Changing a nanobody against the RelE toxin

The target is the addiction module toxin RelE from Campylobacterota, possibly one domain of it: MKILYSGTFKKSAKKLSKHYKSFKKDLNLFITSLNDNPNQGTKLAQGLYKVRIKNSDNNKGKSAGYRIITYSIIEDEIFLVDIYSKSEMENISDVAIDMIVYEYKKG

The starting nanobody, numbered sequentially rather than by an antibody scheme: QVQLVESGGGLVQPGRSLRLSCAASGYILSNYIVAWYRQAPGKQRELVASIFRDGSTDYADSVKGRFTISRDNGKNTVYLQMNSLKPEDTAVYYCNVITSDYWGQGTQVTVSS

Here is the predicted structure of the unmutated complex.
Amino acid sequence: MKILYSGTFKKSAKKLSKHYKSFKKDLNLFITSLNDNPNQGTKLAQGLYKVRIKNSDNNKGKSAGYRIITYSIIEDEIFLVDIYSKSEMENISDVAIDMIVYEYKKG
Amino acid sequence: QVQLVESGGGLVQPGRSLRLSCAASGYILSNYIVAWYRQAPGKQRELVASIFRDGSTDYADSVKGRFTISRDNGKNTVYLQMNSLKPEDTAVYYCNVITSDYWGQGTQVTVSS
């Protein structure tokens, strides 16, 4: 399984890692899980998913943790579009997702 | 199910023009980034032209100055005007919204003398 990260994802992850001590561990558990379940979470569109992962700092489970947007249309490849904390943001806009996916497909 | 239908392809001589159409049901195309792609035999599908929600456009270097993407919101249709066609433009042409991996039949363009 090849995992690719958008520039936006990298920036968001860096910000979250400075805010939440458990972030790196929680993200690594998710990354490892992709080998067994690459299309997990709620389907937003063909190949596009929103995944809920826990934030171990707050002990409130997956509903209060992070959200990861994934895009998977190439066999054995997953593109991580963005990540955010539910406590800091309700949803990422469709406009933002479309632009990130466009840059991925442009090359 | 969302359906995008390509039309307007054909056999033309080098230097001629064609206009391709992309009609949608189930999408309002002005709400998405819509793109034309092409696939020549034995090659991977490549992005050719894109139109954004605000109407701005982007093109592959190989078609710049020759191809024009446009959108008619009243007809919910996206077009590709292809001028100065060359043999290397020969391919099946597809349209899609940028996040979709569902592909229609496409429309064949063949540029040959």

Every structure and binding outcome here comes from prediction, and none has been measured.

1. Compared with the starting design, does D58I + I98F have improved predicted binding? No, it declines sharply, and no reliable pose emerges. The binder's D58, in CDR2, normally hydrogen-bonds to target Y102 and forms a salt bridge with K106; isoleucine can do neither. Its I98, in CDR3, rests against target helix residues D98, Y102 and K105, where a phenyl ring may fit poorly. Either change could be responsible.

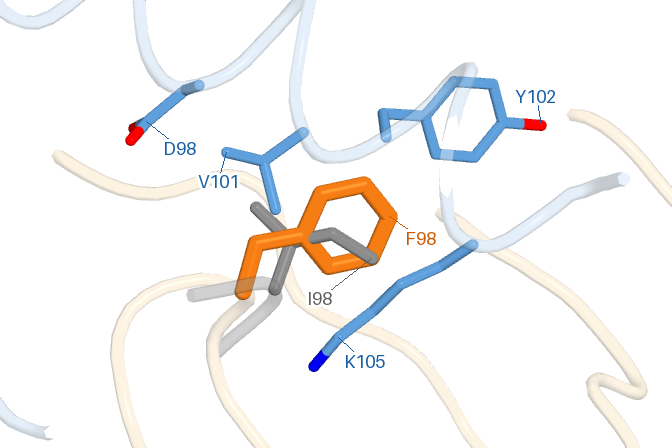
I98F laid onto the earlier design's pose, with the old side chain gray, the new one orange, and target D98, V101, Y102 and K105 blue. Only one of the repeated predictions is pictured each time, with dashes for its possible hydrogen bonds; some don't hold up in repeat predictions, and the text doesn't count them.

2. Is S50G + S100A + Y102T a better predicted binder than the best design so far? Yes, and all three changes carry forward. Binder position 50 in CDR2 goes from packing against target Y102 to grazing it. In CDR3, A100 keeps the backbone hydrogen bond to target K105, and the new T102 brushes target Q46. The binder's D58 and I98 gain packing on target Y102 and V101 respectively, so smaller side chains may let the surfaces settle closer.

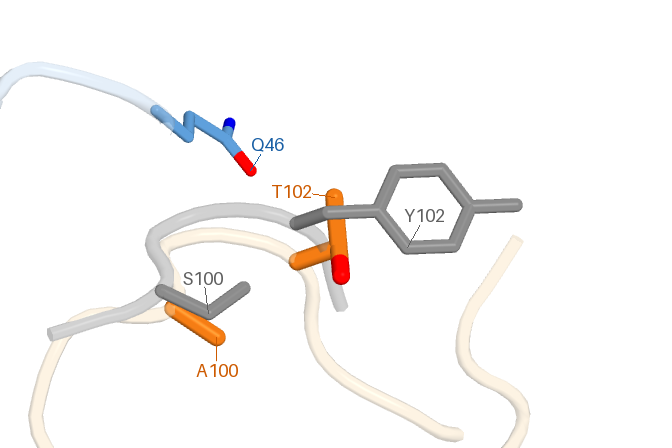
S100A and Y102T, shown with target Q46.

3. In the model, does F52T + D58V + A100W tighten or loosen the complex? It loosens it greatly, leaving no dependable pose. Threonine lacks the ring that the binder's F52, in CDR2, lays against target M99 and Y102. Valine cannot make D58's polar bonds, and tryptophan adds bulk where the binder's backbone meets target K105. Their separate effects are unknown.

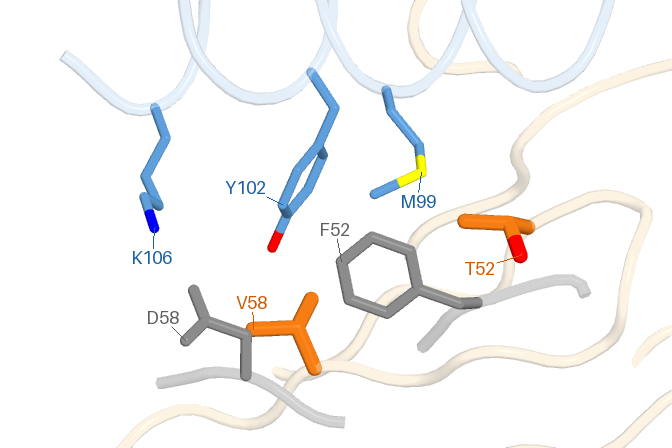
D58V and F52T, shown with target M99, Y102 and K106.

4. Is G50M + I98N deleterious to predicted binding? Yes, severely, and the model cannot place the binder with confidence. Methionine may crowd target Y102, which the binder's G50 only skims. Asparagine puts a polar amide where the binder's I98 offers a nonpolar surface to target D98, V101, Y102 and K105.

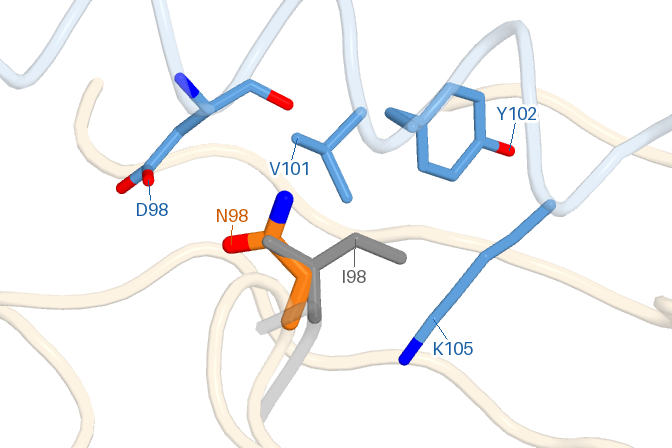
I98N laid onto the earlier design's pose, beside target D98, V101, Y102 and K105.

5. Predicted gain, loss or no change from T99I + D101A? A gain, and both changes are kept. In CDR3, I99 preserves threonine's backbone hydrogen bond to Y71, on a target strand, and extends its packing from target V101 to L48 and Y71. The binder's A101 still touches target Q46 but loses I73, while its A100 gains a backbone hydrogen bond to Y71. This largely nonpolar patch may welcome more hydrocarbon, less charge, or both.

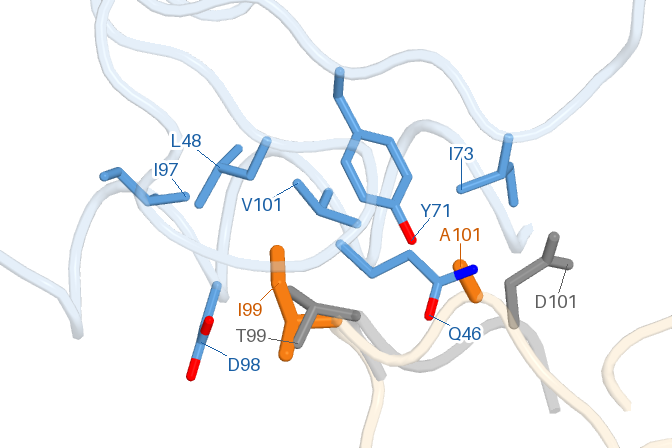
T99I and D101A, shown with target Q46, L48, Y71, I73, I97, D98 and V101.

6. Does T102V improve predicted binding? No, it makes it worse. Swapping threonine's hydroxyl for a methyl ends the light touch on target Q46. The binder's N96 gains a hydrogen bond to target K105, but its framework residue L47 leaves K105, I98 leaves target D98, and I99 loses its backbone bond to target Y71. The hydroxyl may help position CDR3, though the contacts do not show how.

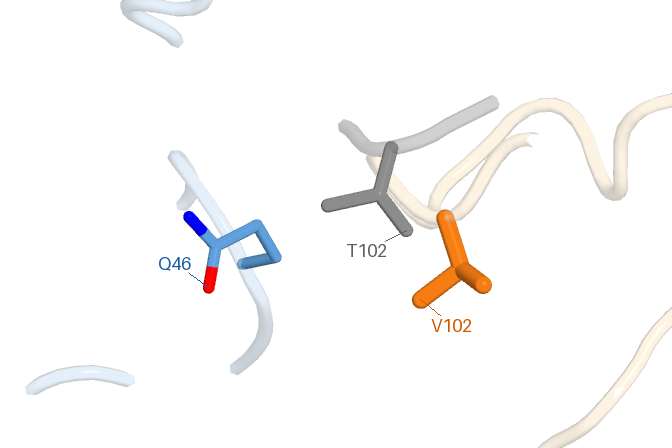
T102V, shown with target Q46.

7. Against the best design so far, does G50P + F52W + Y59Q show improved predicted binding? No, it falls steeply, with no trustworthy pose. All three sit in CDR2. Proline restricts the backbone where glycine was permissive, and tryptophan enlarges the ring facing target M99 and Y102. The binder's Y59 only grazes target K106, making it a less obvious cause, but no change is tested alone.

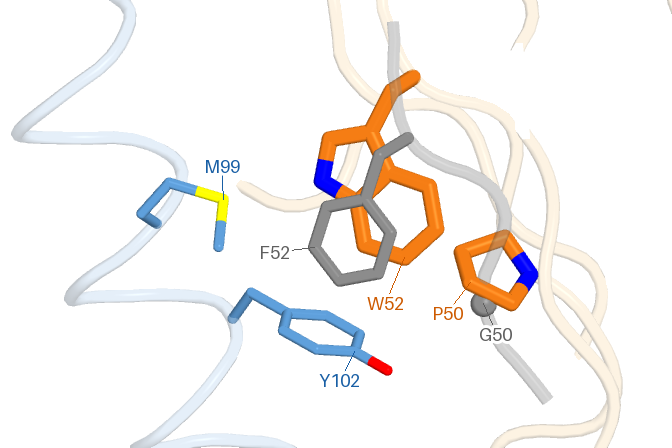
F52W and G50P, shown with target M99 and Y102.

8. Would you expect F52E + D58G to be a better binder than the best design so far? It is predicted to be far worse, and no convincing complex forms. Glutamate brings charge to the spot where the binder's F52 covers target M99 and Y102. Glycine removes the side chain that bonds to target Y102 and K106. Both plausibly undermine CDR2's hold on the helix.

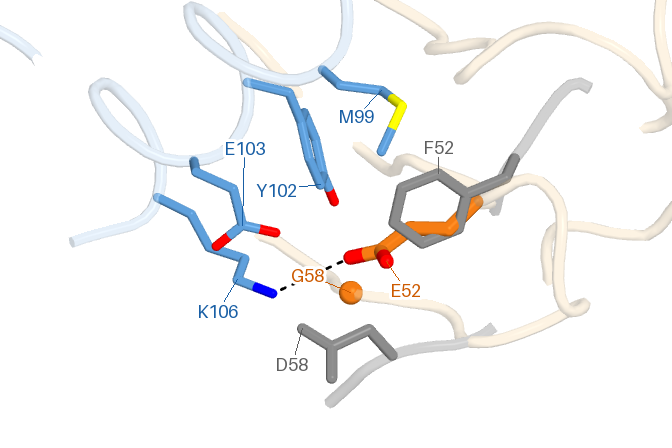
F52E and D58G, shown with target M99, Y102, E103 and K106.

9. Does A101I tighten or loosen the modelled complex? It tightens it, and this candidate becomes the best design so far. Alanine reaches only target Q46, whereas isoleucine packs against Q46, Y71 and I73. The larger nonpolar side chain seems to fill space between these loop and strand residues, outweighing the loss of the backbone bond from binder A100 to target Y71.

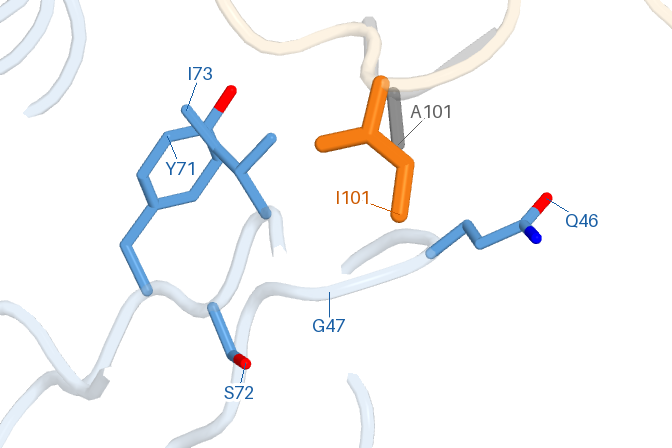
A101I, shown with target Q46, G47, Y71, S72 and I73.

10. Is R53K + Y59T + I99V predicted to harm binding? Yes, it is deleterious. In CDR2, K53 keeps arginine's packing on target V95 but loses the salt bridge to D98, and T59 gives up a faint contact with target K106. The binder's V99 retains the backbone bond to target Y71 and packs on V101. The missing salt bridge is a plausible cause, suggesting that positive charge alone may not replace arginine's reach.

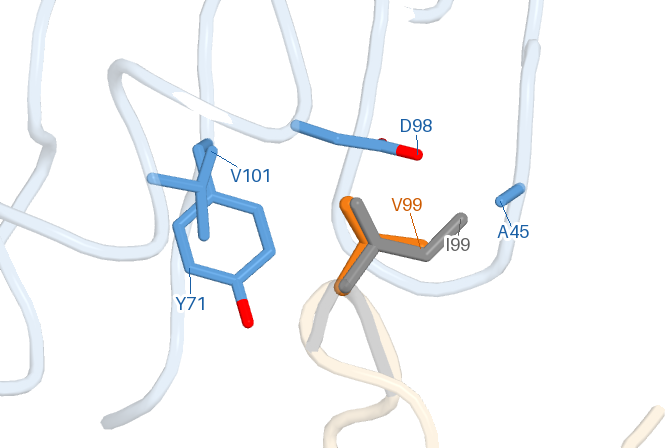
I99V, shown with target A45, Y71, D98 and V101.

11. Does the model give a gain, a loss or no change for I98L? A large loss. Leucine keeps the backbone bond to target K105 and still meets D98, V101 and Y102, but no longer packs on K105. The binder's I33, in CDR1, also loses target M99, and its R53 loses target V95. The two side chains are the same size, so isoleucine's branching near the backbone probably matters for seating the binder on the helix.

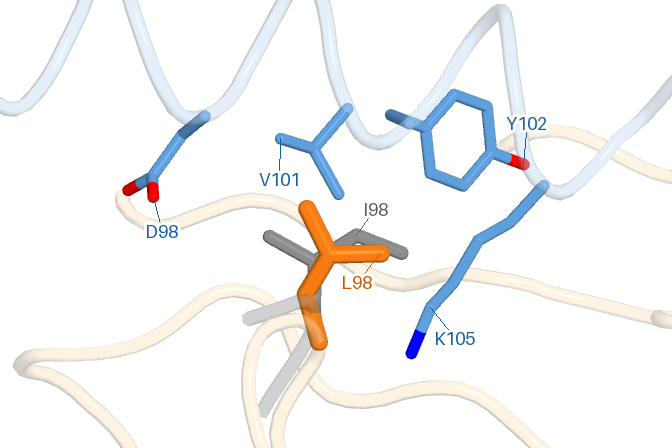
I98L, shown with target D98, V101, Y102 and K105.

12. Is R53V + I99Y predicted to improve binding? No, it makes it much worse. The binder's V53 loses both target V95 and the D98 salt bridge. Its Y99 touches target A45, L48, Y71, D98 and V101 and hydrogen-bonds to D98, but the backbone bond to Y71 is gone. Binder I98 also loses target D98 and V101, and I33 loses M99. The ring may win its contacts by displacing its neighbours, though the loss of arginine could matter as much.

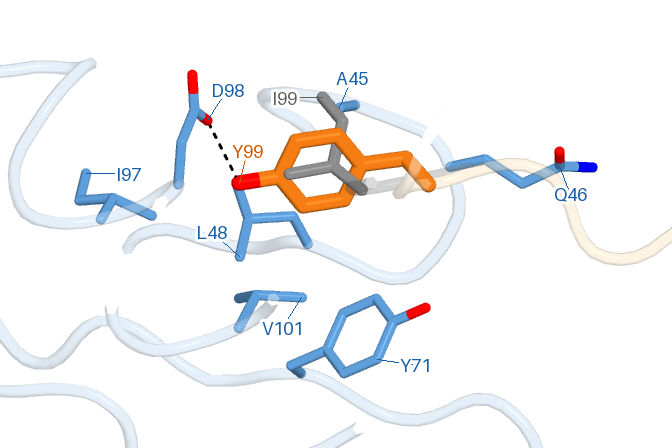
I99Y, shown with target A45, Q46, L48, Y71, I97, D98 and V101.

13. Compared with the best design so far, has predicted binding improved with Y32W + I33A + I101G? No, it has declined. In CDR1, W32 loses tyrosine's slight contact with target D98, and A33 keeps D98 but loses M99 and Y102. The binder's G101 abandons target Q46, Y71 and I73, and its I98 and I99 lose contacts too. New contacts from binder F52 to target D98, and a salt bridge from R53 to target D94, apparently fail to compensate.

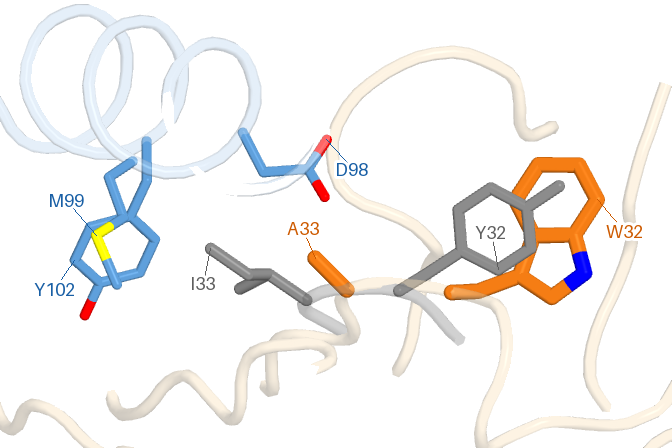
I33A and Y32W, shown with target D98, M99 and Y102.

14. Is the I33V variant a better predicted binder than the best design so far? No, it is about equal, so I33 stays. The shorter valine touches target D98 but not M99 or Y102, while binder A100 regains its backbone bond to target Y71. Either those side-chain contacts contribute little or the restored bond offsets them.

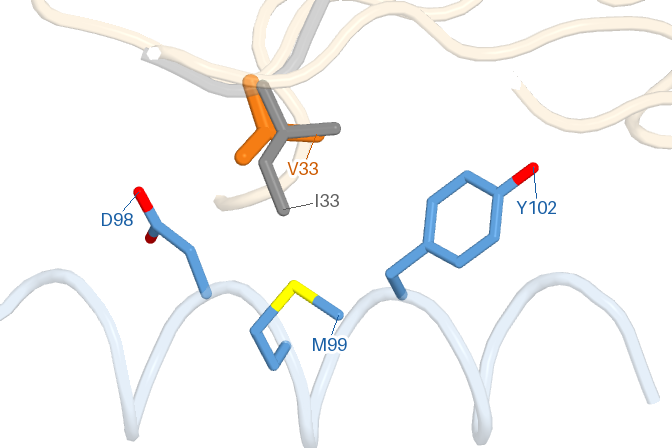
I33V, shown with target D98, M99 and Y102.

15. Does F52Y + D58N + I101L tighten or loosen the computed complex? It loosens it drastically, and no pose is reliable. Tyrosine adds a hydroxyl to the ring facing target M99 and Y102. Asparagine can hydrogen-bond but has no charge to pair with target K106, and leucine reshapes the side chain facing target Q46, Y71 and I73. Each change looks conservative, and the blame cannot be divided.

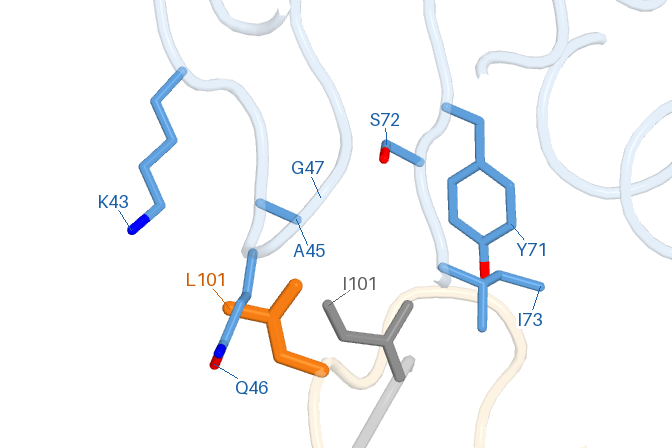
I101L laid onto the earlier design's pose, beside target K43, A45, Q46, G47, Y71, S72 and I73.

16. Is R53K + D58K + I101Q deleterious in the prediction? Yes, strongly, with no credible placement of the binder. Lysine at binder position 58 would put a positive charge beside target K106, turning attraction into likely repulsion. The binder's K53 may again miss target D98, and its Q101 is polar where isoleucine packs on target Y71 and I73.

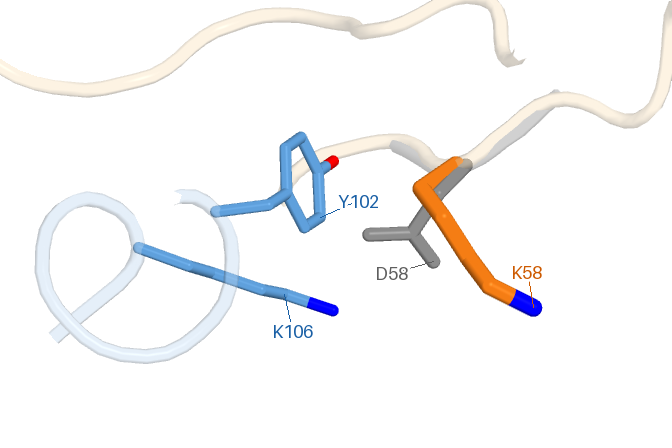
D58K laid onto the earlier design's pose, beside target Y102 and K106.

17. Gain, loss or no change in predicted binding from I98M? A heavy loss, and the model finds no dependable pose. Methionine is nonpolar too, but longer, unbranched and more flexible. As with leucine, the inference is that the surface formed by target D98, V101, Y102 and K105 needs isoleucine's shape as well as its hydrophobicity.

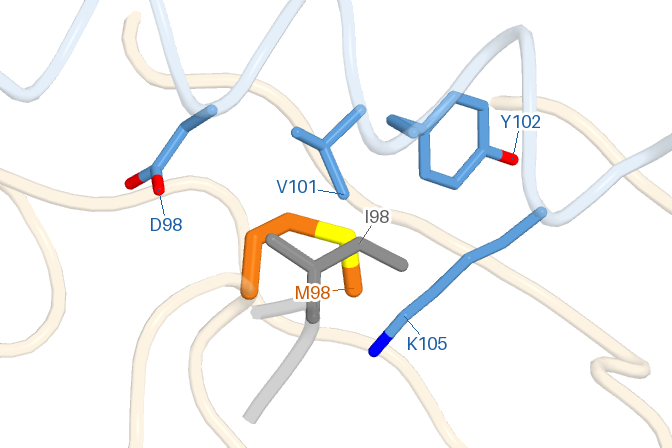
I98M, shown with target D98, V101, Y102 and K105.

18. Does I98L + I99N + A100S improve modelled binding? No, it makes it far worse. The binder's L98 loses target D98. Its N99 hydrogen-bonds to target Y71 and the Q46 backbone, but its own backbone bond to Y71 disappears, as does the one from position 100 to target K105. Binder I33, R53 and I101 all lose packing, and D58 sits near the like-charged target E103. I98L is very costly alone, so the other two changes are hard to judge.

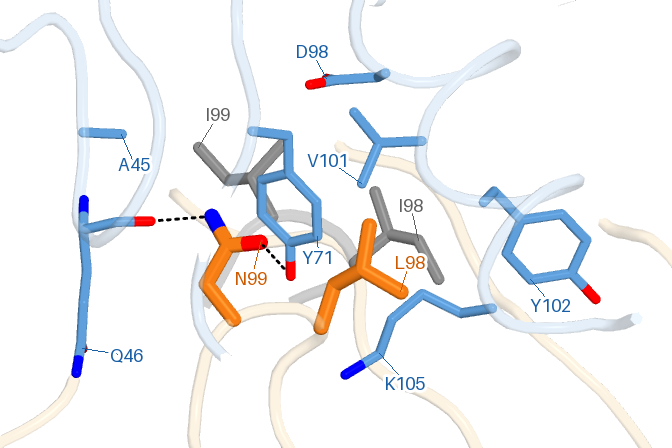
I98L and I99N, shown with target A45, Q46, Y71, D98, V101, Y102 and K105.

The best design overall is candidate 9, which differs from the start by S50G + T99I + S100A + D101I + Y102T. It is predicted to bind far better than the starting nanobody, with moderate confidence in the modelled interface.

Its sequence is: QVQLVESGGGLVQPGRSLRLSCAASGYILSNYIVAWYRQAPGKQRELVAGIFRDGSTDYADSVKGRFTISRDNGKNTVYLQMNSLKPEDTAVYYCNVIIAITWGQGTQVTVSS

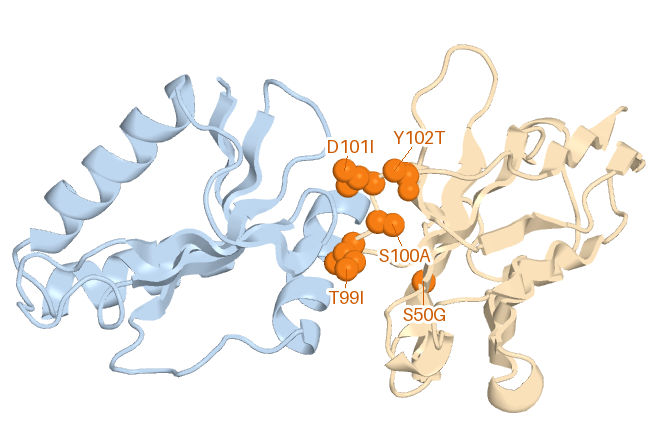
The whole final complex, with the target pale blue, the binder pale orange, and side chains that differ from the start as orange spheres.

For this target, the predictions favor a binder that covers the helix face from V95 to K106 and reaches the neighbouring patch of Q46, Y71 and I73. The clearest preferences are isoleucine at binder position 98, against the helix, and isoleucine over alanine at 101, against the patch. Between them, the binder's I99 and A100 make backbone hydrogen bonds to target Y71 and K105. Threonine is favored over valine at binder position 102.

In CDR2, the predictions favor F52 against target M99 and Y102, R53 paired with target D98, D58 bonded to target Y102 and K106, and a small residue at 50, although these positions are only ever changed alongside others. Framework residue L47 adds packing on target Y102, K105 and K106, while binder position 33 accepts isoleucine or valine. The predictions argue against leucine or methionine at binder position 98, against giving up the D98 and K106 salt bridges, and against new side-chain contacts that come at the expense of CDR3's backbone bonds and its packing on the helix.